# Reading a minibinder's interface with a YdhG-like protein

The target was a bacterial YdhG-like domain-containing protein: MKPTSVEQFLESGCGRCELGNTPQCKVNSWQDELSELRSIIRSSGLTEEIKWHCPCYTFDGKNILMLSALKSAATVSFFKGALINDPEKLLEKPGENSEHARYLKVTSIDSVKSVSDSLKSFIEQAIKISQSGQKIPTKVVSRDDYPVELLALFERDSDYSAAFGALTPGRQRGYLLHFNGAKQSKTRESRILKCRDKVVAGKGWNER

The starting design was a 67-residue minibinder: PLTEDDLAALSPEAREVVEDMAEEEYGEDPGEGGDAVMPEFLLRVMAKHPEFSDRVFLVFISFKARQ

The two are predicted to dock like this:
């Protein structure tokens, strides 16, 4: 059921769920909007492919945007959307803390037509961003971001402290996000203790 | 690997489903499957739980954007 072309995706859906080929499929709800969005995207010189069961558009082999649907809207998602100049604030974050991707939602054919020029501008910017090699800056983690429970453990466990300090900044940030995601001190302590073996082994929070 | 920011973007119900399926497939944690397998894992979550597929797709987009 995985689509092999964008035409098949528009006809039969993404093949990701049991609703494919049914009237309840999200792609069926937004076929007109998706088709018009596709028309605009194809005029912009991108290469049309299927990746991850969805229309994906590339330039010089690099991912630029993806066309898909939510239950509530047709969407165009830009992988480096944070770098796009968007004075009308048409692009939205996929999640509250998304640092990279942004997406455009449309809920009617009139909305697609009204944003057509903006969409073309976003695509042109995304191509230039990809060609330039621009990157979204990595957040710098300071000692102020460390939970007090971690700092207290560092005083008692010099091996953990040394191993944590030897991790790359990205691995440190991954652990700190995990620890700080807990609202209760006891939960933060539990998370910190459970990660000791991974930290001492030099692994990131999500590694096995 | 999924971050806490990714997991926080899910509703509590969707997060529990993602965590339960990750435990079944990879052990204790959704991040334990490694970067190479995580896109396919998220696609399987969407297929099995269409009621959460919108939110999981947005997590997938955020994940791929960081790659």
């Amino acid at each position: 059921m995985k689509p092999t072309s964008v035409e098949q995706f528009l006809e039969s859906g993404c093949g990701r769920c049991e609703l494919g080929n049914t009237p309840q499929c999200k792609v069926n709800s937004w076929q007109d909007e998706l088709s018009e969005l596709r028309s605009i995207i194809r005029s912009s010189g991108l290469t049309e492919e299927i990746k991850w069961h969805c229309p994906c558009y590339t330039f010089d082999g690099k991912n630029i945007l993806m066309l898909s649907a939510l239950k509530s809207a047709a969407t165009v998602s830009f992988f480096k959307g944070a770098l796009i100049n968007d004075p009308e604030k048409l692009l939205e974050k996929p999640g509250e803390n998304s640092e990279h991707a942004r997406y455009l939602k449309v809920t009617s054919i009139d909305s697609v037509k009204s944003v057509s020029d903006s969409l073309k501008s976003f695509i042109e910017q995304a191509i230039k961003i990809s060609q330039s090699g621009q990157k979204i800056p990595t957040k710098v983690v300071s000692r102020d971001d460390y939970p007090v429970e971690l700092l207290a453990l560092f005083e008692r466990d010099s091996d953990y402290s040394a191993a944590f300090g030897a991790l790359t900044p990205g691995r440190q940030r991954g652990y700190l996000l995990h620890f700080n995601g807990a609202k209760q001190s006891k939960t933060r302590e539990s998370r910190i203790l459970k990660c000791r073996d991974k930290v001492v082994a030099g692994k990131g929070w999500n590694e096995r | 690997p999924l971050t806490e920011d990714d997991l926080a973007a899910l509703s509590p119900e969707a997060r529990e489903v993602v965590e339960d399926m990750a435990e079944e497939e990879y052990g204790e944690d959704p991040g334990e499957g490694g970067d190479a397998v995580m896109p396919e894992f998220l696609l399987r979550v969407m297929a099995k739980h269409p009621e959460f597929s919108d939110r999981v797709f947005l997590v997938f987009i955020s994940f791929k954007a960081r790659q």

The binder's fourth helix lay across target strand residues S68, L70, S77 and Y103, with loop residues W52, F79 and H100 nearby. Its third helix met target R16, W52 and H53, while its N-terminal end and a loop reached the target's C-terminal tail.

Every structure and outcome here was computed, and none came from experiment. Each round mutated the parent, meaning the best design so far, and was ranked against it.

## The fourth helix and the outlying helices

Round 1 changed F to V at position 60, in the fourth helix, and ranked far worse. The phenylalanine had rested against target W52, whereas the variant could not be placed reliably on the target. Valine is short, branches next to the backbone and suits helices poorly, so it may have cost both reach and helix stability.

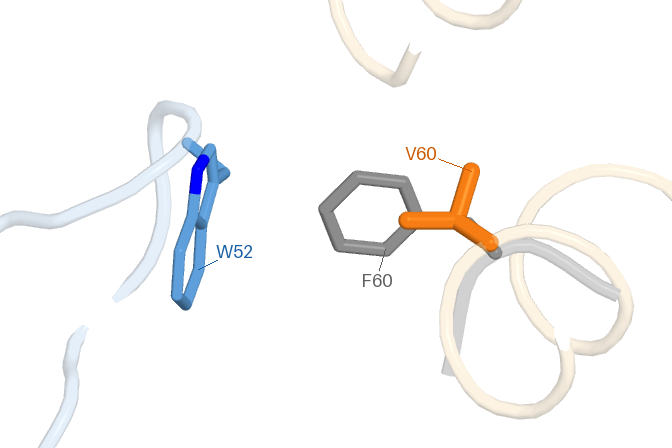
F to V at position 60 beside target W52, overlaid on the parent's pose, with the old side chain gray, the new one orange and target residues blue. Dashes in these pictures mark polar contacts in a single prediction; some don't hold up in repeat predictions, and the text doesn't count them.

Round 2 changed E to K at position 16, in the second helix. It ranked better and became the parent. Neither side chain held a steady target contact, and elsewhere binder E4 and A65 lost touch with target L177 and H100, respectively. The contacts did not explain the gain.

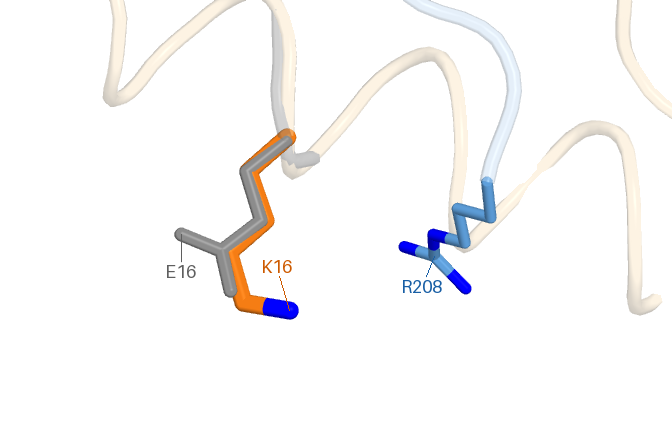
E to K at position 16 with target R208, the two binders overlaid.

Round 3 combined E to D at position 4, E to R at position 23 and K to Y at position 48, and ranked far worse. No dependable binding arrangement emerged. Of these residues, one from each of the first three helices, only E4 had steadily touched the target, at G174. Shortening it may have mattered, but the other mutations could equally have disturbed the binder's fold.

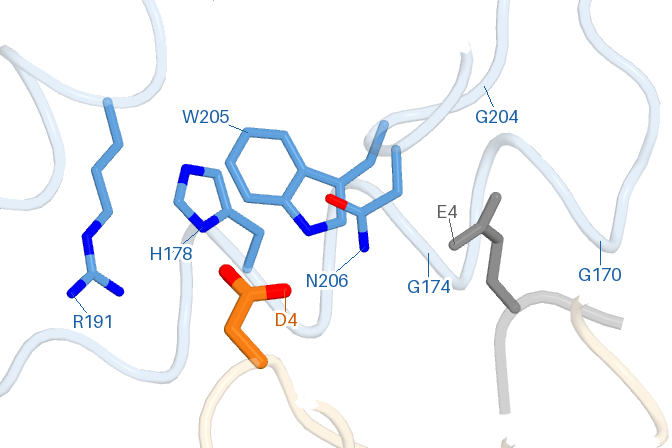
E to D at position 4, overlaid on the parent's pose near target G174, W205 and N206.

In round 4, F to Y at position 60 ranked far worse. The parent's ring had lain against target W52 and M66, and the variant had no reliable placement. Tyrosine adds only a hydroxyl, which suggests that this nonpolar spot lacked either room or a hydrogen-bond partner for it.

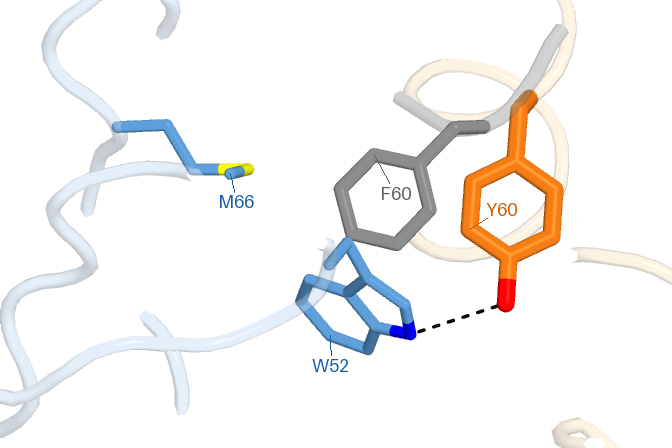
F to Y at position 60 beside target W52 and M66.

## The target's strands and neighboring loops

Round 5 paired L to V at position 58 with R to E at position 66, both in the fourth helix, and the pair ranked far worse. L58 had touched target L70, P94 and Y103; valine no longer reached Y103, and the binder shifted. E66 kept the arginine's contact with target H100 and added a hydrogen bond to the backbone of target E99. Lost nonpolar packing was a plausible cause, though the charge reversal could have contributed.

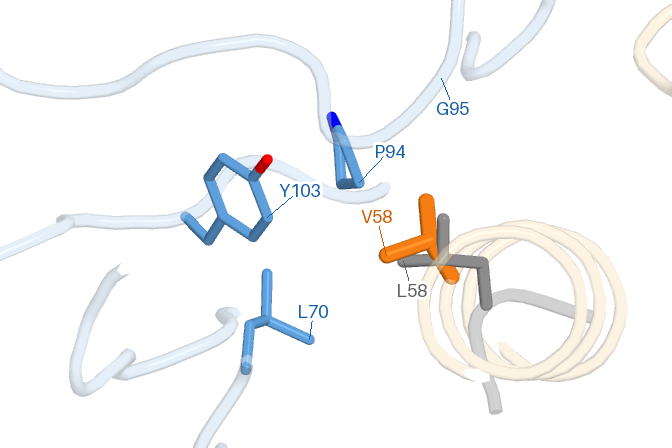
L to V at position 58 among target L70, P94, G95 and Y103.

Round 6 made D to A at position 5 and S to T at position 62. The ranking was about the same, so the parent stayed. In the first helix, alanine touched target N97 as aspartate had. Threonine preserved the fourth helix's hydrogen bond to target S98 and added packing there. Binder P50 and A65 also gained contacts with target C17 and H100, without evident benefit.

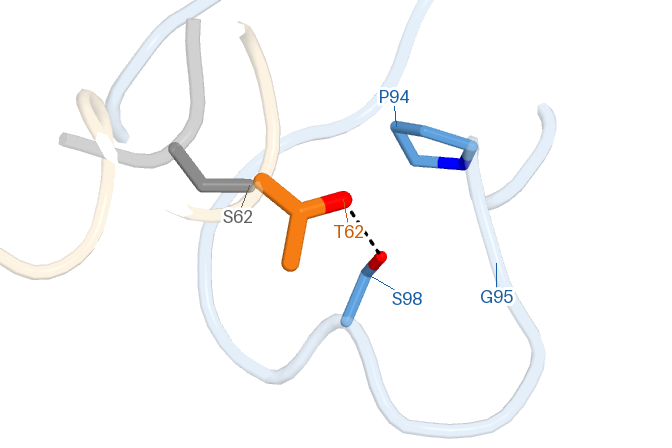
S to T at position 62 near target P94, G95 and S98.

Round 7 brought D to S at position 29 and F to H at position 57, which together ranked better and were carried forward. In the binder's loop, serine removed a negative charge close to target E207 and only grazed that residue. In the fourth helix, F57 had leaned on target M66 and S68, while histidine hydrogen-bonded to target R16. Either the relief of repulsion or the new bond could have accounted for the gain.

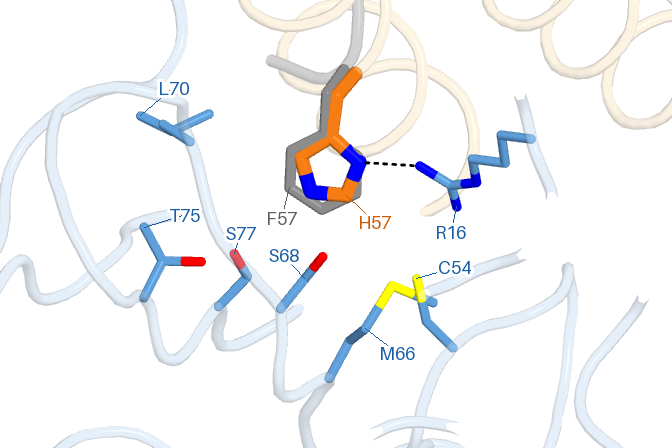
F to H at position 57 among target residues including R16, M66 and S68.

## The target's tail and the nonpolar patch

Round 8 changed R to Y at position 15 and E to D at position 19, both in the second helix, and ranked far worse. R15 had lain against target N206, and E19 had formed a salt bridge with target R208. The variant found no convincing position, perhaps because a rigid ring and a shorter acid could not reproduce those contacts with the tail.

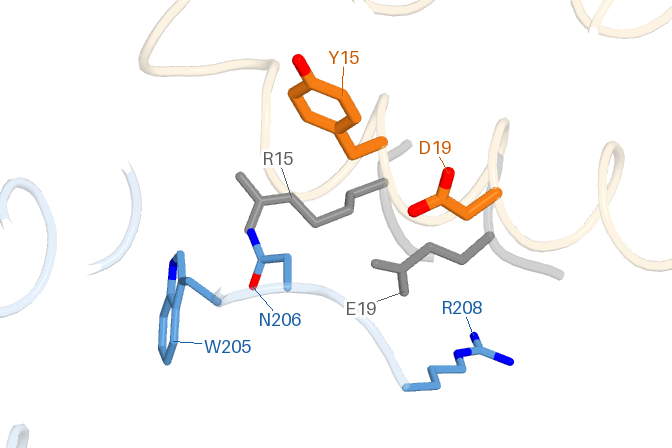
R to Y at position 15 and E to D at position 19, overlaid on the parent's pose near target W205, N206 and R208.

With E to H at position 32 and I to L at position 61, round 9 ranked far worse. The loop histidine touched target E207 without the glutamate's like charge, and leucine met target S77 as isoleucine had. Elsewhere, binder D20 lost a salt bridge to target R208, binder K16 moved away from that same arginine, and binder A47 stopped packing against target R16. Leucine's different branching may have fitted the strand surface poorly, but neither mutation was tested alone.

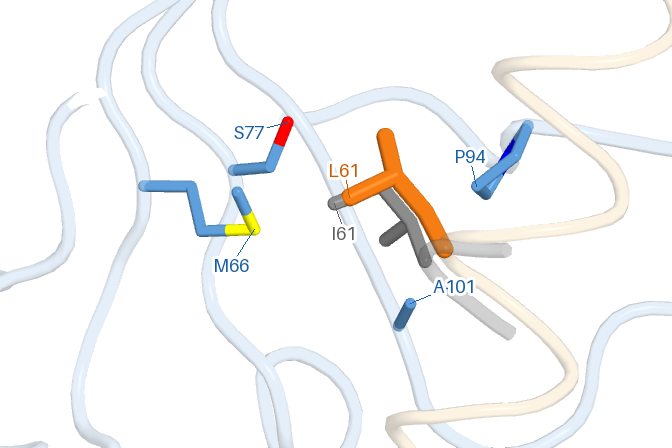
I to L at position 61 among target M66, S77, P94 and A101.

Round 10 tried R to T at position 15 with S to H at position 29, and the result ranked far worse. R15 had contacted target N206 and S29 had brushed target E207, but the new complex was too uncertain to read. Having now happened with two replacements of R15, this suggested a role for the arginine without isolating it.

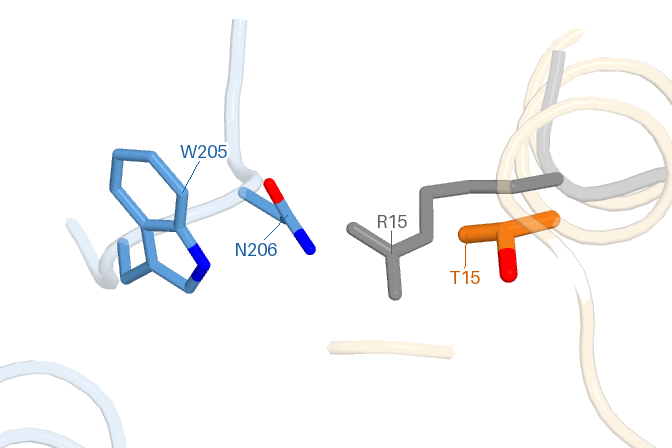
R to T at position 15, overlaid on the parent's pose near target W205 and N206.

Round 11 introduced G to L at position 31, F to L at position 60 and K to L at position 64. The trio ranked better and became the parent. Loop position 31 traded a glancing contact with target R171 for one with E207. L60 only skimmed target R16 and W52, while binder I61 picked up target M66, which F60 had touched.

L64 lay against target W52 and F79, as lysine had, but brought no charge to those aromatic rings. That was a plausible source of the gain, although the credit could not be divided. Position 60 evidently did not require a ring here; leucine may have been tolerated because it suits helices better than valine and lacks tyrosine's hydroxyl.

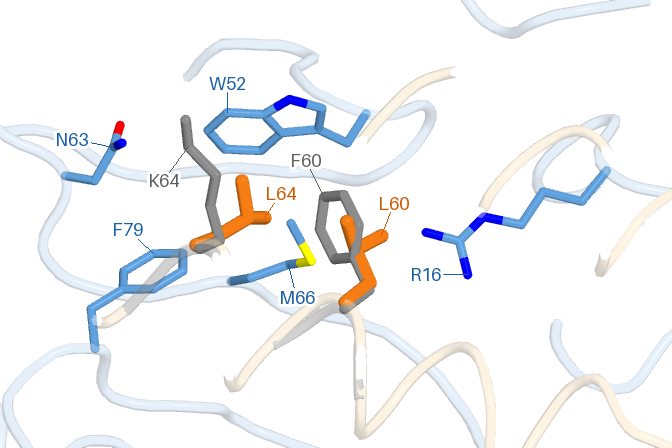
K to L at position 64 and F to L at position 60 near target R16, W52, M66 and F79.

Round 12 changed L to K at position 58 and R to L at position 66, and ranked worse. Lysine kept the contacts with target P94 and Y103 and added L70, while L66 still touched target H100. Binder D5 gained contact with target R173 and the backbone of binder A65 bonded to H100, but binder R55 lost its hydrogen bond to the backbone of P94. Placing a charge in the largely nonpolar surroundings of position 58 may have outweighed the additions.

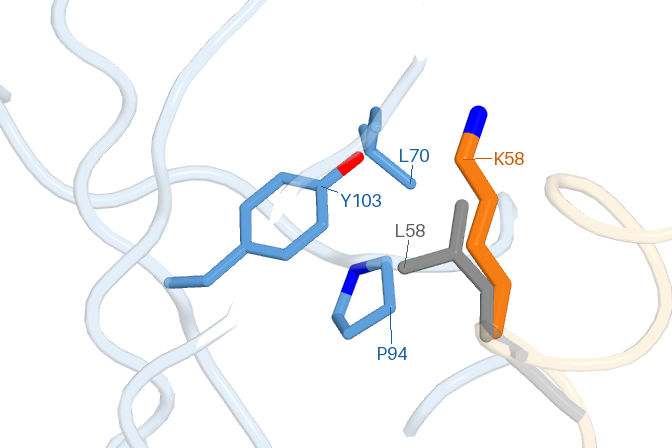
L to K at position 58 among target L70, P94 and Y103.

## The rim of the interface

In round 13, E to W at position 19 and S to H at position 29 left the ranking essentially unchanged and were not kept. The old residues had only grazed the tail. Tryptophan lay against target E207 and R208, histidine hydrogen-bonded to E207, and binder E4 reached target G204. That H29 was tolerated here pointed further toward the loss of R15 as the trouble in round 10.

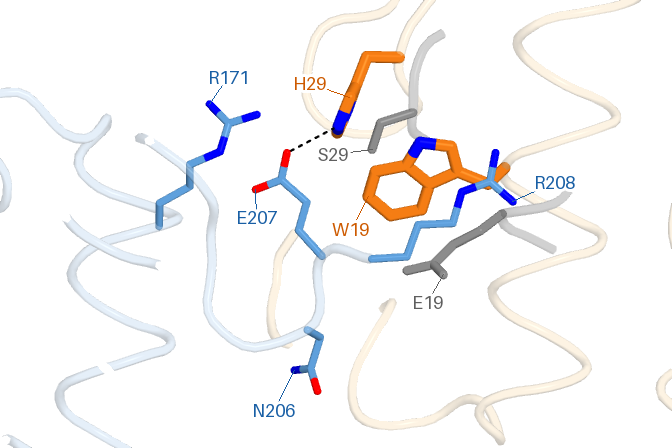
E to W at position 19 and S to H at position 29 near target R171, N206, E207 and R208.

Round 14 combined L to R at position 31 with R to K at position 55 and ranked about level with the parent, which stayed. R31 settled against target W205, whereas leucine had only brushed target E207. K55 lacked the arginine's hydrogen bond to the backbone of target P94, and binder E4 lost its bond to target N206. These changes may have canceled, or each may have mattered little.

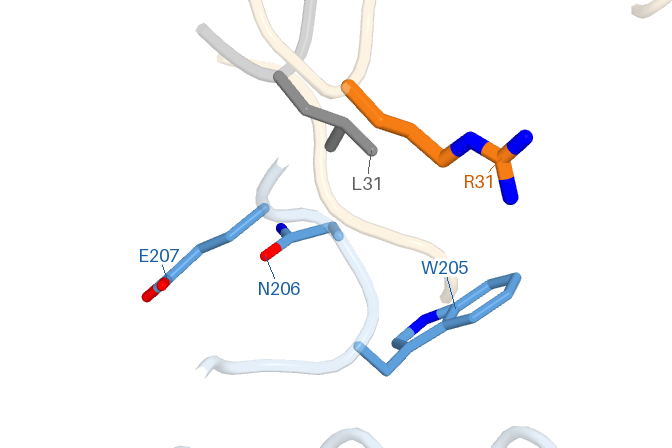
L to R at position 31 beside target W205, N206 and E207.

Round 15 made E to Y at position 4 and M to Q at position 46. It ranked about the same and was set aside. Glutamate had touched target G174 and bonded to N206; tyrosine covered G174, W205 and N206 and bonded to the backbones of the latter two. In the third helix, glutamine added a hydrogen bond to the existing contact with target R16. Binder P50 and H57 gained bonds to target K71 and S68, while binder A65 lost target H100. Exposed hydrogen bonds compete with water, which may explain why they earned so little.

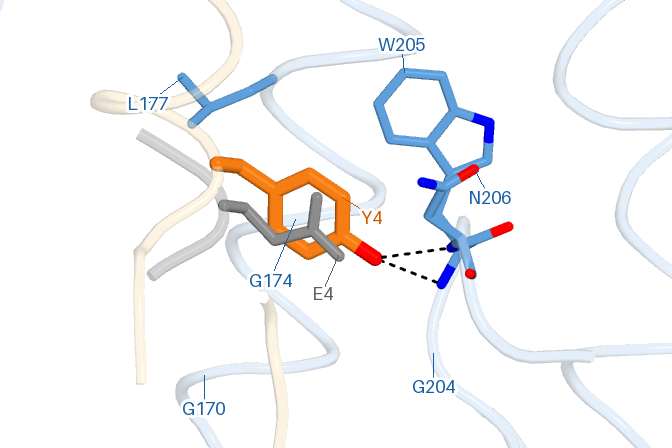
E to Y at position 4 near target G174, L177, W205 and N206.

## Along the binding face of the fourth helix

Round 16 paired D to A at position 20 with A to T at position 65, and ranked far worse. Position 20, in the second helix, had no steady target contact before or after. Threonine retained alanine's contacts with target F79, H100 and A101 and added a backbone hydrogen bond to H100, while binder P50 reached target C17. The contacts did not explain the drop, though a branched side chain may have crowded this spot or strained the helix.

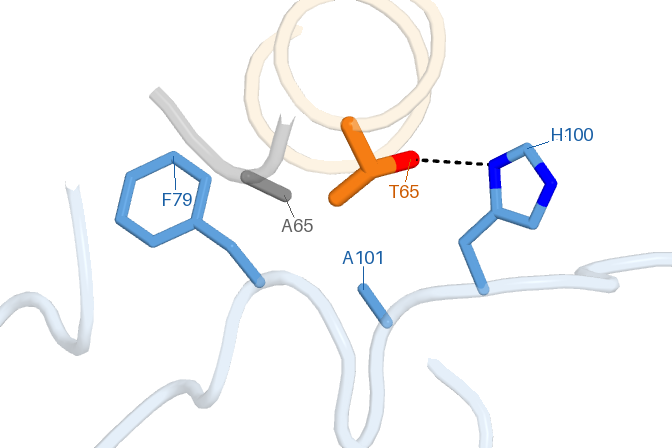
A to T at position 65 among target F79, H100 and A101.

Round 17 changed D to E at position 20, H to F at position 57 and S to V at position 62. The variant ranked worse. Position 20 still held no steady contact. Phenylalanine touched target R16, C54, M66 and S68 but gave up histidine's hydrogen bond to R16, and valine pressed on target P94, which serine had only skimmed. Binder D54 lost packing against target K71, and binder R55 lost its bond to P94. As in round 7, the design with H57 came out ahead, although other mutations accompanied it both times.

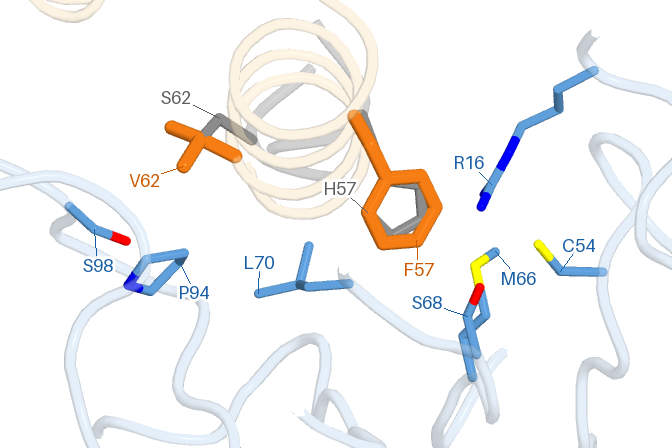
H to F at position 57 and S to V at position 62 near target R16, M66, S68 and P94.

## What the target wants from a binder

The best design came from round 11 and ranked far better than the start. It carried K16, S29, L31, H57, L60 and L64, and its interface was predicted with confidence.

Its sequence was: PLTEDDLAALSPEARKVVEDMAEEEYGESPLEGGDAVMPEFLLRVMAKHPEFSDRVHLVLISFLARQ

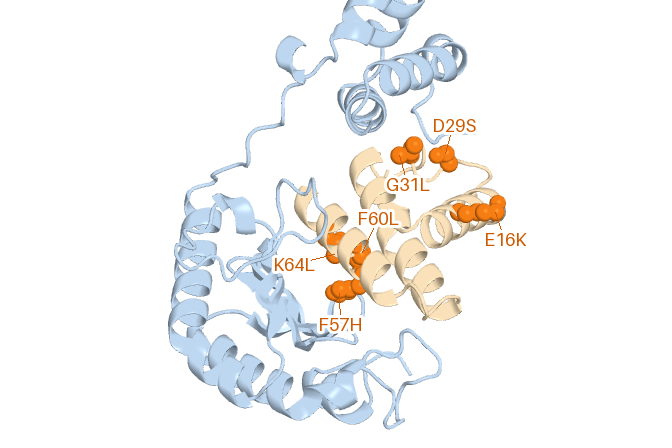
The whole final complex, with the target pale blue, the binder pale orange and side chains that differ from the start as orange spheres.

The predictions favored a fourth helix with a largely nonpolar face: L58 against target P94 and Y103, I61 against target M66 and S77, L64 against target W52 and F79, and a small A65 beside target F79, H100 and A101. Polar contacts flanked that face, with binder H57 bonded to target R16 and binder D54 paired with target K26. Binder L43 added packing from the third helix, though it and D54 were never varied. Near the target's tail, the better designs kept R15 and dropped the acid at position 29.

The clearest things to avoid were valine and tyrosine at position 60, each tested alone. Combined mutations also cautioned against shortening or charging position 58, replacing R66, reshaping I61 and enlarging A65. Extra contacts around the rim brought no clear gain in predicted binding.